Mutating a minibinder against a MazF family regulator

The target is a MazF family transcriptional regulator from Ignavibacteriota, possibly a single domain of it.

Target sequence: MGAFTSGIVVLIPFPFSDLSQSKVRPALILAETKQNEYVLCQITSKAYSDSQAIEITNEDFQNGGLKKVSYVRTSKLFTGSGELFLSQAGELSNIKFNLIIDQIIQMFSSEKRKS

Starting minibinder, the first reference: QNDYSATLYEDEDGDYWLVGNLGSGRAISYQVDPDAGIEDIEISRSSSGRNYIVTVDLARDGQRLVFELDDATREEAEAFAELVREILQ

Modelled complex:
């Protein structure tokens, strides 16, 4: 169990709240919050009507990758323990990762209260 | 203790992932077409000579899977290769 860093795509068991089905899902590590605990967002290969999803292709990976054009769903944030990650699937380029982070920052910034 | 294994998972989108445990707590995953068929499996030594590498070439899509096994014996690498063969046929 090596350390994971932001920008890494991991494969995790999902969903944990529904024990009737056991599936996996790729997810992007956004930040480490405590030792071996992370904030992530979901990755999907399905083209949803999600205006906030960011398209990623194999050109966006500096290591590893995915077979299909996929989408980072910046609205689907969750936390998870690195103990549950099955494997590393790849690592996004710094440019693409920063675009994703910028969009998440903008999403939260738009909710700031005005004084 | 090193465990070398391979497992095929289906994700929520219906895509498939082959996960290889490589020893020393390391794992790698490849998104695969489980129907691609195996064109070839080779076992070789890493450039340093320290590790065995199992390389799998898939037939239909030309995908190459590379599994460098930490501290495996030849026999362990052969067993790993056979697990992959049985999973991907």
């Amino acid at each position: 169990m090596g350390a994971f860093t932001s920008g890494i795509v991991v494969l995790i068991p999902f969903p944990f709240s529904d024990l009737s089905q056991s599936k996996v899902r790729p997810a992007l590590i956004l930040a480490e919050t405590k030792q071996n605990e992370y904030v992530l967002c979901q990755i999907t290969s399905k083209a949803y009507s999600d205006s906030q999803a960011i398209e990623i292709t194999n050109e966006d990976f500096q290591n590893g990758g995915l077979k299909k054009v996929s989408y980072v769903r910046t609205s689907k944030l969750f936390t998870g323990s690195g103990e549950l990650f099955l494997s590393q699937a790849g690592e996004l380029s710094n440019i693409k990762f920063n675009l994703i982070i910028d969009q998440i920052i903008q999403m939260f910034s738009s909710e700031k209260r005005k004084s | 203790q090193n465990d070398y294994s391979a497992t095929l998972y289906e994700d929520e989108d219906g895509d498939y992932w082959l996960v290889g445990n490589l020893g020393s707590g390391r794992a790698i995953s490849y998104q695969v077409d489980p129907d691609a068929g195996i064109e070839d499996i080779e076992i070789s030594r890493s450039s340093s000579g320290r590790n065995y590498i199992v390389t799998v070439d898939l037939a239909r899509d030309g995908q190459r899977l590379v599994f460098e096994l930490d501290d495996a014996t030849r026999e362990e690498a052969e067993a790993f290769a056979e697990l992959v063969r049985e999973i991907l046929q």

The structures and binding effects described here are a model's best estimates, and none has been measured.

The first design, Q31W+D61E, is predicted to weaken binding. In the reference, Q31 on the binder's third strand lies against target K67 and hydrogen bonds to its backbone, while D61, in a loop, forms a salt bridge with the same lysine. Tryptophan replaces a slim amide with a bulky ring, and glutamate lengthens the acid's reach. Either could disturb this grip, but the mutant has no reliable placement on the target to inspect.

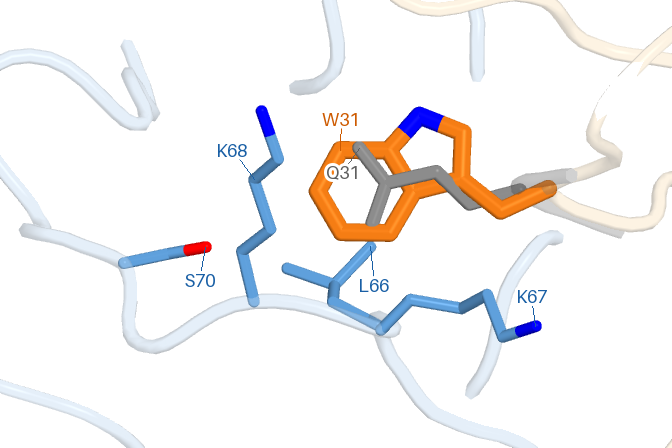
Q31W beside target L66, K67 and K68, with the old side chain gray, the new one orange and target residues blue. The close-ups each come from a single predicted structure, whose polar contacts are dashed; the text goes by what most predictions agree on, which may be fewer bonds.

V19I+A27R+I28V is also expected to be a weaker binder. A27, in a loop, rests against target S87, while V19 and I28, on the second and third strands, only graze the target around L86 to Q88. Arginine may be too large for the alanine's place, though the binding mode becomes too uncertain to single out any mutation.

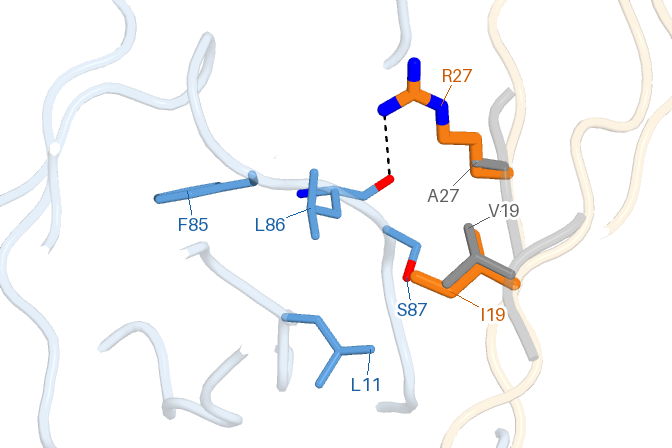
A27R and V19I near target L11, F85, L86 and S87.

For D11T+Q31K, the predicted effect is strongly negative. D11, on the binder's first strand, leans on target V24, and threonine removes its charge and adds a branch near the backbone. Lysine at 31 trades the amide that bonds to target K67 for a positive charge beside that lysine. Repulsion is plausible, but no dependable complex emerges to confirm it.

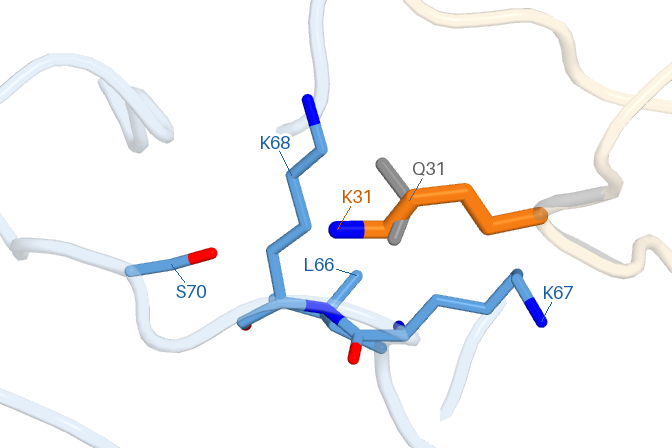
Q31K overlaid on the earlier design's pose, near target L66, K67 and K68.

D11E+Q63R is predicted to be harmful. Glutamate keeps the charge at 11 but lengthens the side chain that meets target V24. Q63, on the sixth strand, just brushes target K67, so arginine may bring like charges together. With the docking unresolved, both remain suspects.

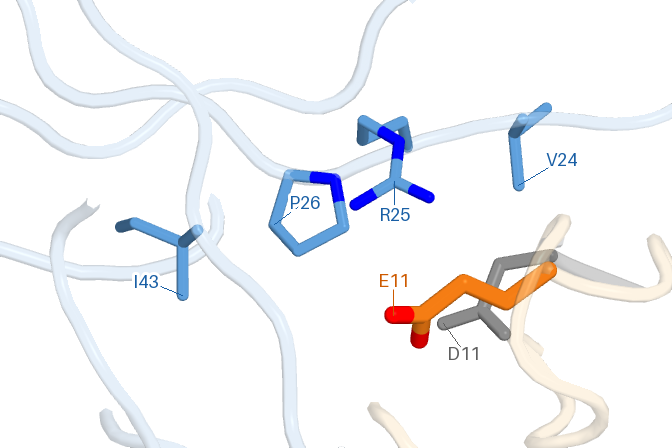
D11E near target V24, R25 and P26.

D11E+W17M is expected to be a much weaker binder. W17, on the second strand, covers a hydrophobic patch made of target L11, P26, L66 and A89. Methionine is nonpolar too, but probably cannot fill that space as a broad, rigid ring does. The model finds no convincing fit, and D11E may share the blame.

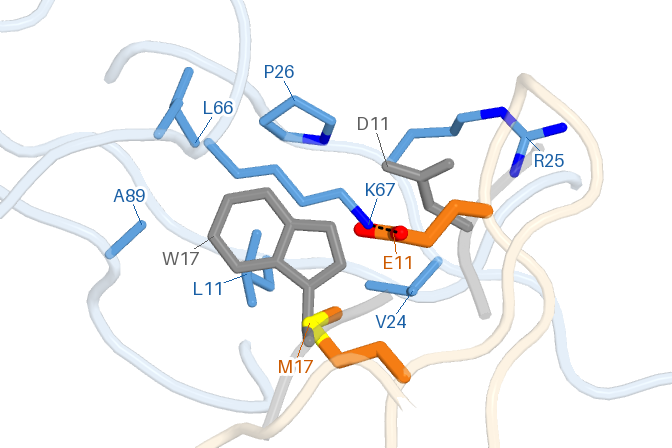
W17M and D11E with target L11, V24, P26, L66 and A89.

The predicted effect of E12W+V19H+Q31Y is negative. E12, in the loop after the first strand, touches target F14, K23 and R25, forms a salt bridge with R25, and pairs its backbone with target V24. Tryptophan adds considerable bulk there. Histidine meanwhile puts a polar ring near target L11 and L86, and tyrosine removes the Q31 amide. The complex is too poorly defined to separate these effects.

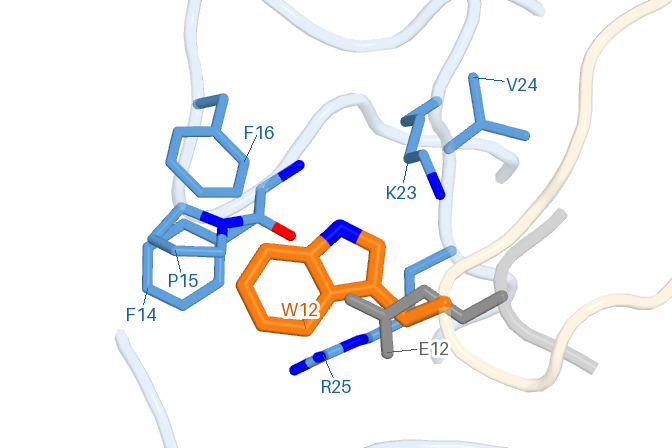
E12W among target F14, K23, V24 and R25.

E10Q+D13R+D61N is predicted to weaken binding sharply. D13, a loop residue, forms a salt bridge with target R25, hydrogen bonds to target T44 and the S45 backbone, and lies against target K46. Arginine reverses the charge in this basic neighborhood. D61N gives up the ion pair with target K67, and E10Q neutralizes a first-strand residue near target K23. Poorer charge matching may be why no clear binding mode survives.

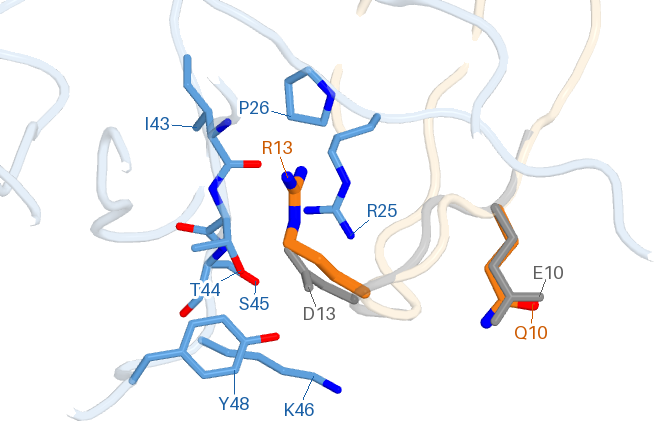
D13R and E10Q superimposed on the earlier design's pose, with target R25, T44, S45 and K46.

Y9W+E12Q is predicted to be helpful and becomes the reference. On the first strand, W9 meets target V24 and L86 as the tyrosine did, perhaps covering them better with its larger ring. Q12 loses the salt bridge to target R25 and the contact with target F14, but still lies along K23 and R25 and keeps the backbone bond to V24. That salt bridge thus appears dispensable, although neither mutation can be credited alone.

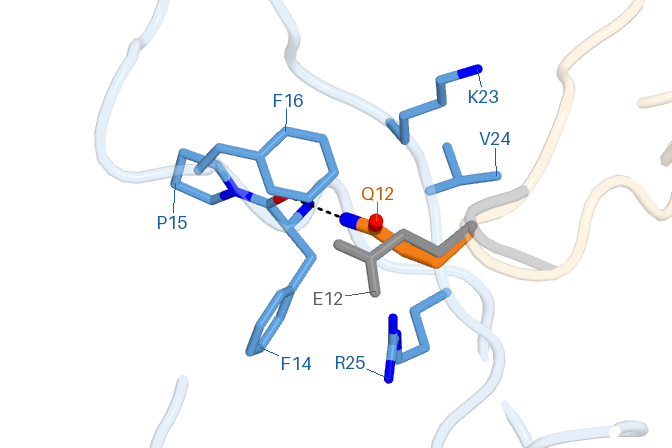
E12Q beside target F14, K23, V24 and R25.

With E10D+Q12N, the predicted effect is strongly negative. In the new reference, E10 forms a salt bridge with target K23, and Q12 runs alongside target K23 and R25. Each mutation keeps the functional group but shortens the side chain by one carbon. The binder no longer settles convincingly on the target, which suggests that reach matters at one or both positions.

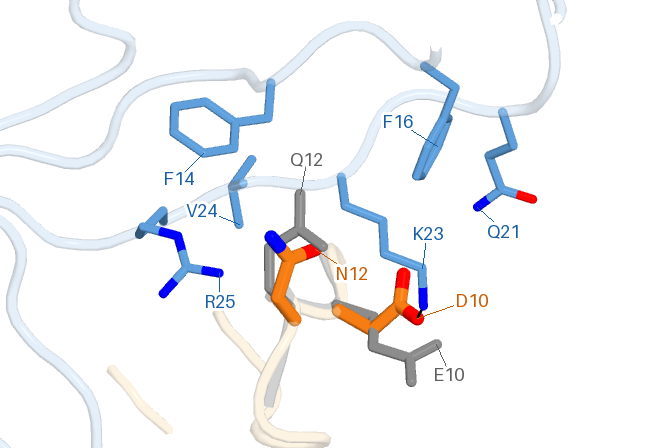
Q12N and E10D near target F14, K23, V24 and R25.

D11Q+S29I is expected to bind far more weakly. S29, on the third strand, touches target L11, hydrogen bonds to target S87 and the Q88 backbone, and pairs its own backbone with Q88. Isoleucine has no hydroxyl and may crowd this close approach of the two chains. D11Q also alters the residue against target V24, and the resulting arrangement is uncertain.

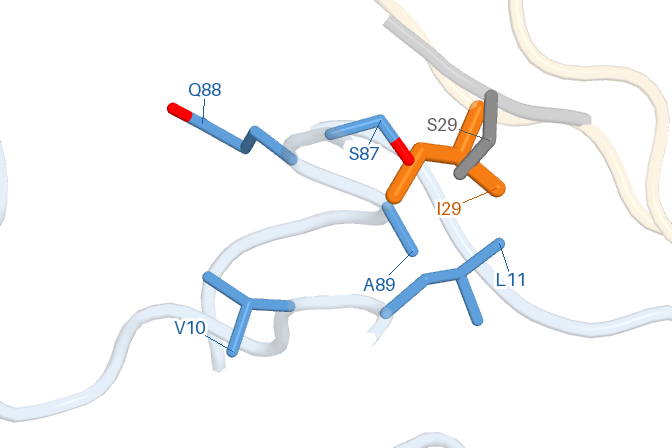
S29I laid over the earlier design's pose, with target L11, S87, Q88 and A89.

D15N+I28Y+D70F is predicted to strengthen binding, and all three mutations join the reference. On the second strand, N15 keeps the hydrogen bond to target S45 and replaces the aspartate's salt bridge to target K68 with a hydrogen bond. Where I28 made only glancing contact, Y28 rests against target Q88 and hydrogen bonds to the backbone of target G64. Position 70, on the sixth strand, has no lasting contact with the target before or after. Elsewhere, D13 gains a hydrogen bond to target S45, and S29 loses touch with target L11. The tyrosine's wider reach is an appealing explanation, but it is not tested alone.

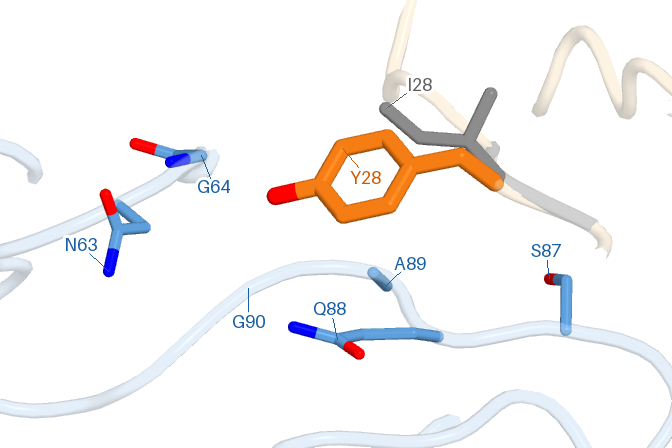
I28Y near target G64, S87, Q88 and A89.

D35S+D40S is predicted to be harmless but brings no gain, so the reference stays. Position 35 lies in a loop and position 40 on the fourth strand. Neither engages the target consistently as aspartate or serine, which fits the lack of change.

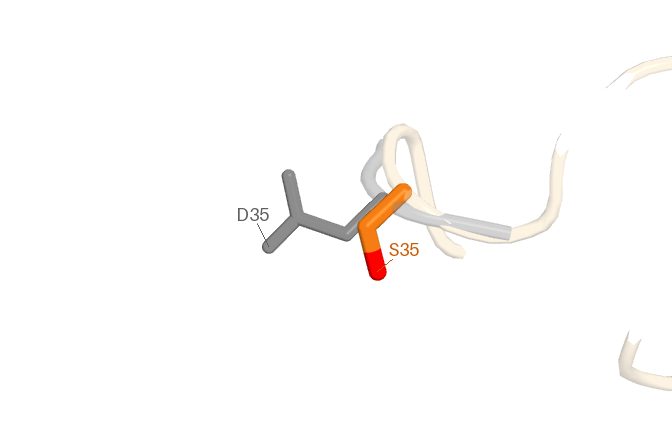
D35S, with no target residue near enough to be drawn.

W9Y+N15W+Q31Y is predicted to be very harmful. In the reference, W9 spans target S22, K23, V24 and L86, and N15 bonds to target S45 and K68. Q31 lies against target L66 and K67 and bonds to the backbone of K67 and K68. Tyrosine at 9 is compatible with the starting complex, so the large rings replacing two amides seem likelier to explain the loss of a well-defined interface.

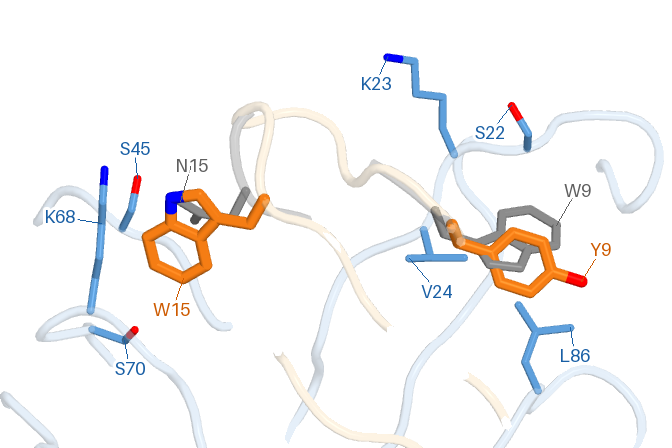
W9Y and N15W with target S22, V24, S45, K68 and L86.

E10R+R26Y is expected to be a far weaker binder. E10 now holds both a salt bridge to target K23 and a backbone bond to target V24, and arginine would set a positive charge against that lysine. R26, in the loop before the third strand, touches target M1, where tyrosine would be stiffer and uncharged. The charge reversal is a plausible cause, but the mutant cannot be placed with any certainty.

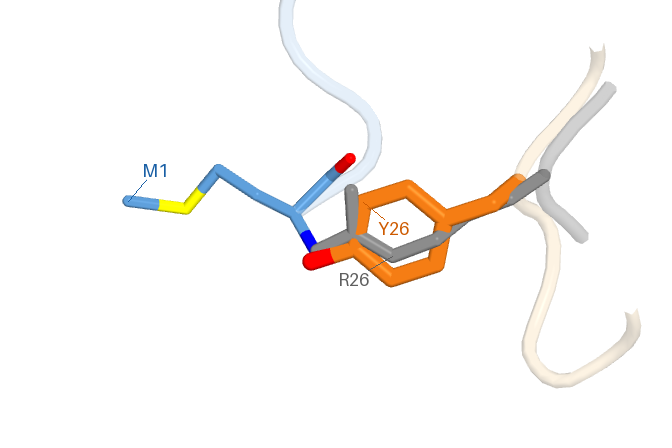
R26Y mapped onto the earlier design's pose, beside target M1.

For D40S+D71F, the predicted effect is positive, and the pair is carried into the reference. Neither position 40 nor loop position 71 makes sustained contact with the target, before or after. The changes appear elsewhere: R26 gains hydrogen bonds to target Q88 and the G2 backbone and leans on target F4, while Y28 loses its bond to target G64. The effect may pass through the binder's fold or overall charge, but direct contacts do not explain it.

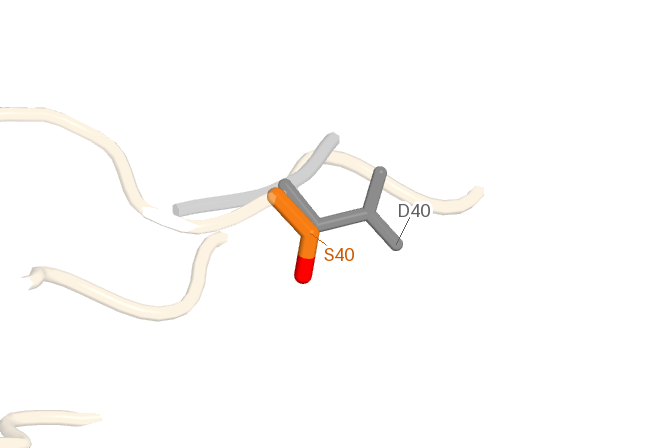
D40S, which has no target residue close enough to show.

R26I+Q63N is predicted to weaken binding greatly. R26 now links target G2, F4 and Q88, and isoleucine has neither its length nor its hydrogen-bond donors. Q63 has come to rest against target K67, which the shorter asparagine may not reach. Either loss could account for the ill-defined complex.

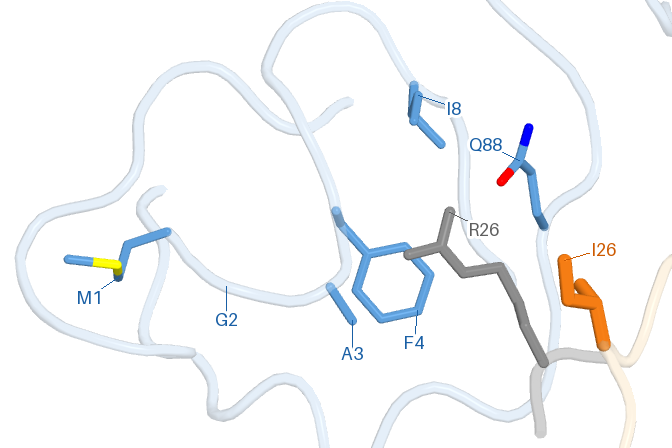
R26I near target G2, F4, I8 and Q88.

The predicted effect of E10T+D11E is strongly negative. Threonine cannot form the E10 salt bridge to target K23, and glutamate again lengthens the residue against target V24. No trustworthy docking results. Every design that alters either position has fared worse, though always with another mutation present.

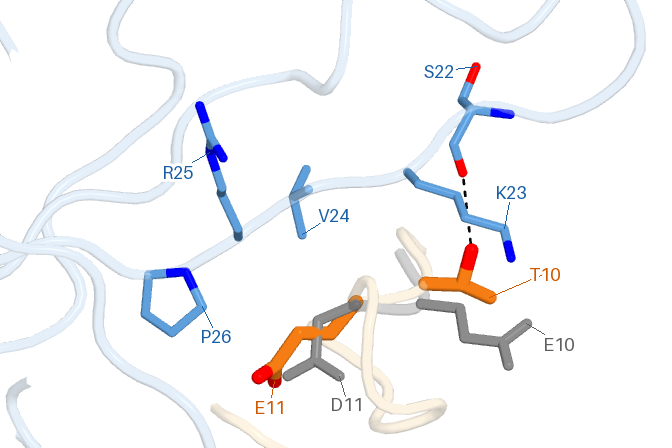
D11E and E10T along target S22, K23, V24 and R25.

R26E+Q31T is predicted to be severely harmful. Glutamate cannot donate the hydrogen bonds that R26 offers target G2 and Q88. Threonine is probably too short to reach the backbone of target K67 and K68 as Q31 does. The binding mode is again in doubt, and the two losses cannot be separated.

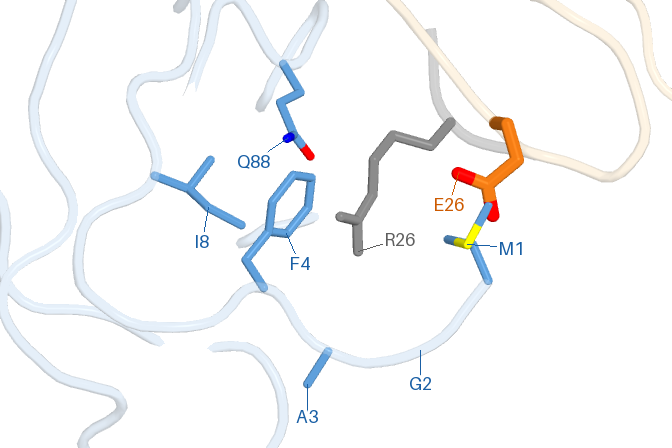
R26E overlaid on the earlier design's pose, with target G2, F4 and Q88.

The best design overall is the reference carrying Y9W+E12Q+D15N+I28Y+D40S+D70F+D71F. It is expected to be a much stronger binder than the start, and its interface is modelled with confidence.

Final sequence: QNDYSATLWEDQDGNYWLVGNLGSGRAYSYQVDPDAGIESIEISRSSSGRNYIVTVDLARDGQRLVFELFFATREEAEAFAELVREILQ

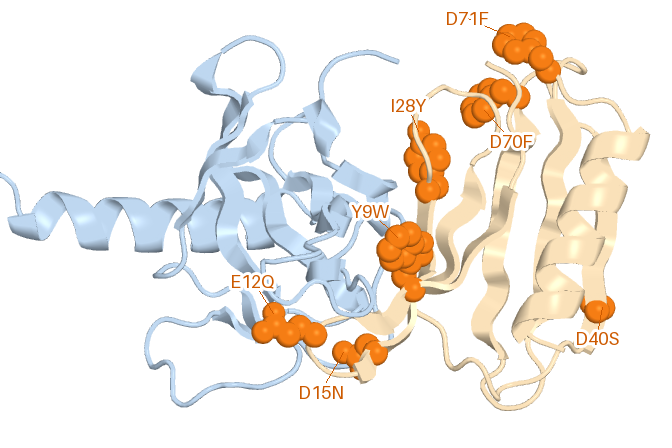
The whole final complex, with the target pale blue, the binder pale orange and the side chains that differ from the start as orange spheres.

The predictions favor a binder that pairs backbone with two target strands, through binder E10 and Q12 to target V24, and through binder A27 and S29 to target Q88. They also favor large aromatics over the target's hydrophobic surface: W17 on target L11, P26, L66 and A89, and W9, helped by V19, around target L86. Binder Y28 suits the edge by target Q88, while small residues at 27 and 29, with a hydroxyl at 29, suit the approach to target S87.

Around this core, the predictions favor polar side chains of the right length. These are binder E10 for target K23, D11 against target V24, D13 by target S45 and K46, Q31 for the backbone of target K67 and K68, D61 and Q63 for K67 itself, and R26 between target G2, F4 and Q88. Not every salt bridge seems necessary, since neutral amides serve at binder positions 12 and 15. The predictions argue against new positive charges facing the target's lysines and R25, bulky rings at 12, 15 or 31, shortened polar side chains, and the loss of W17 or R26. Because every design changes several residues at once, these preferences are firmer as a pattern than at any single position.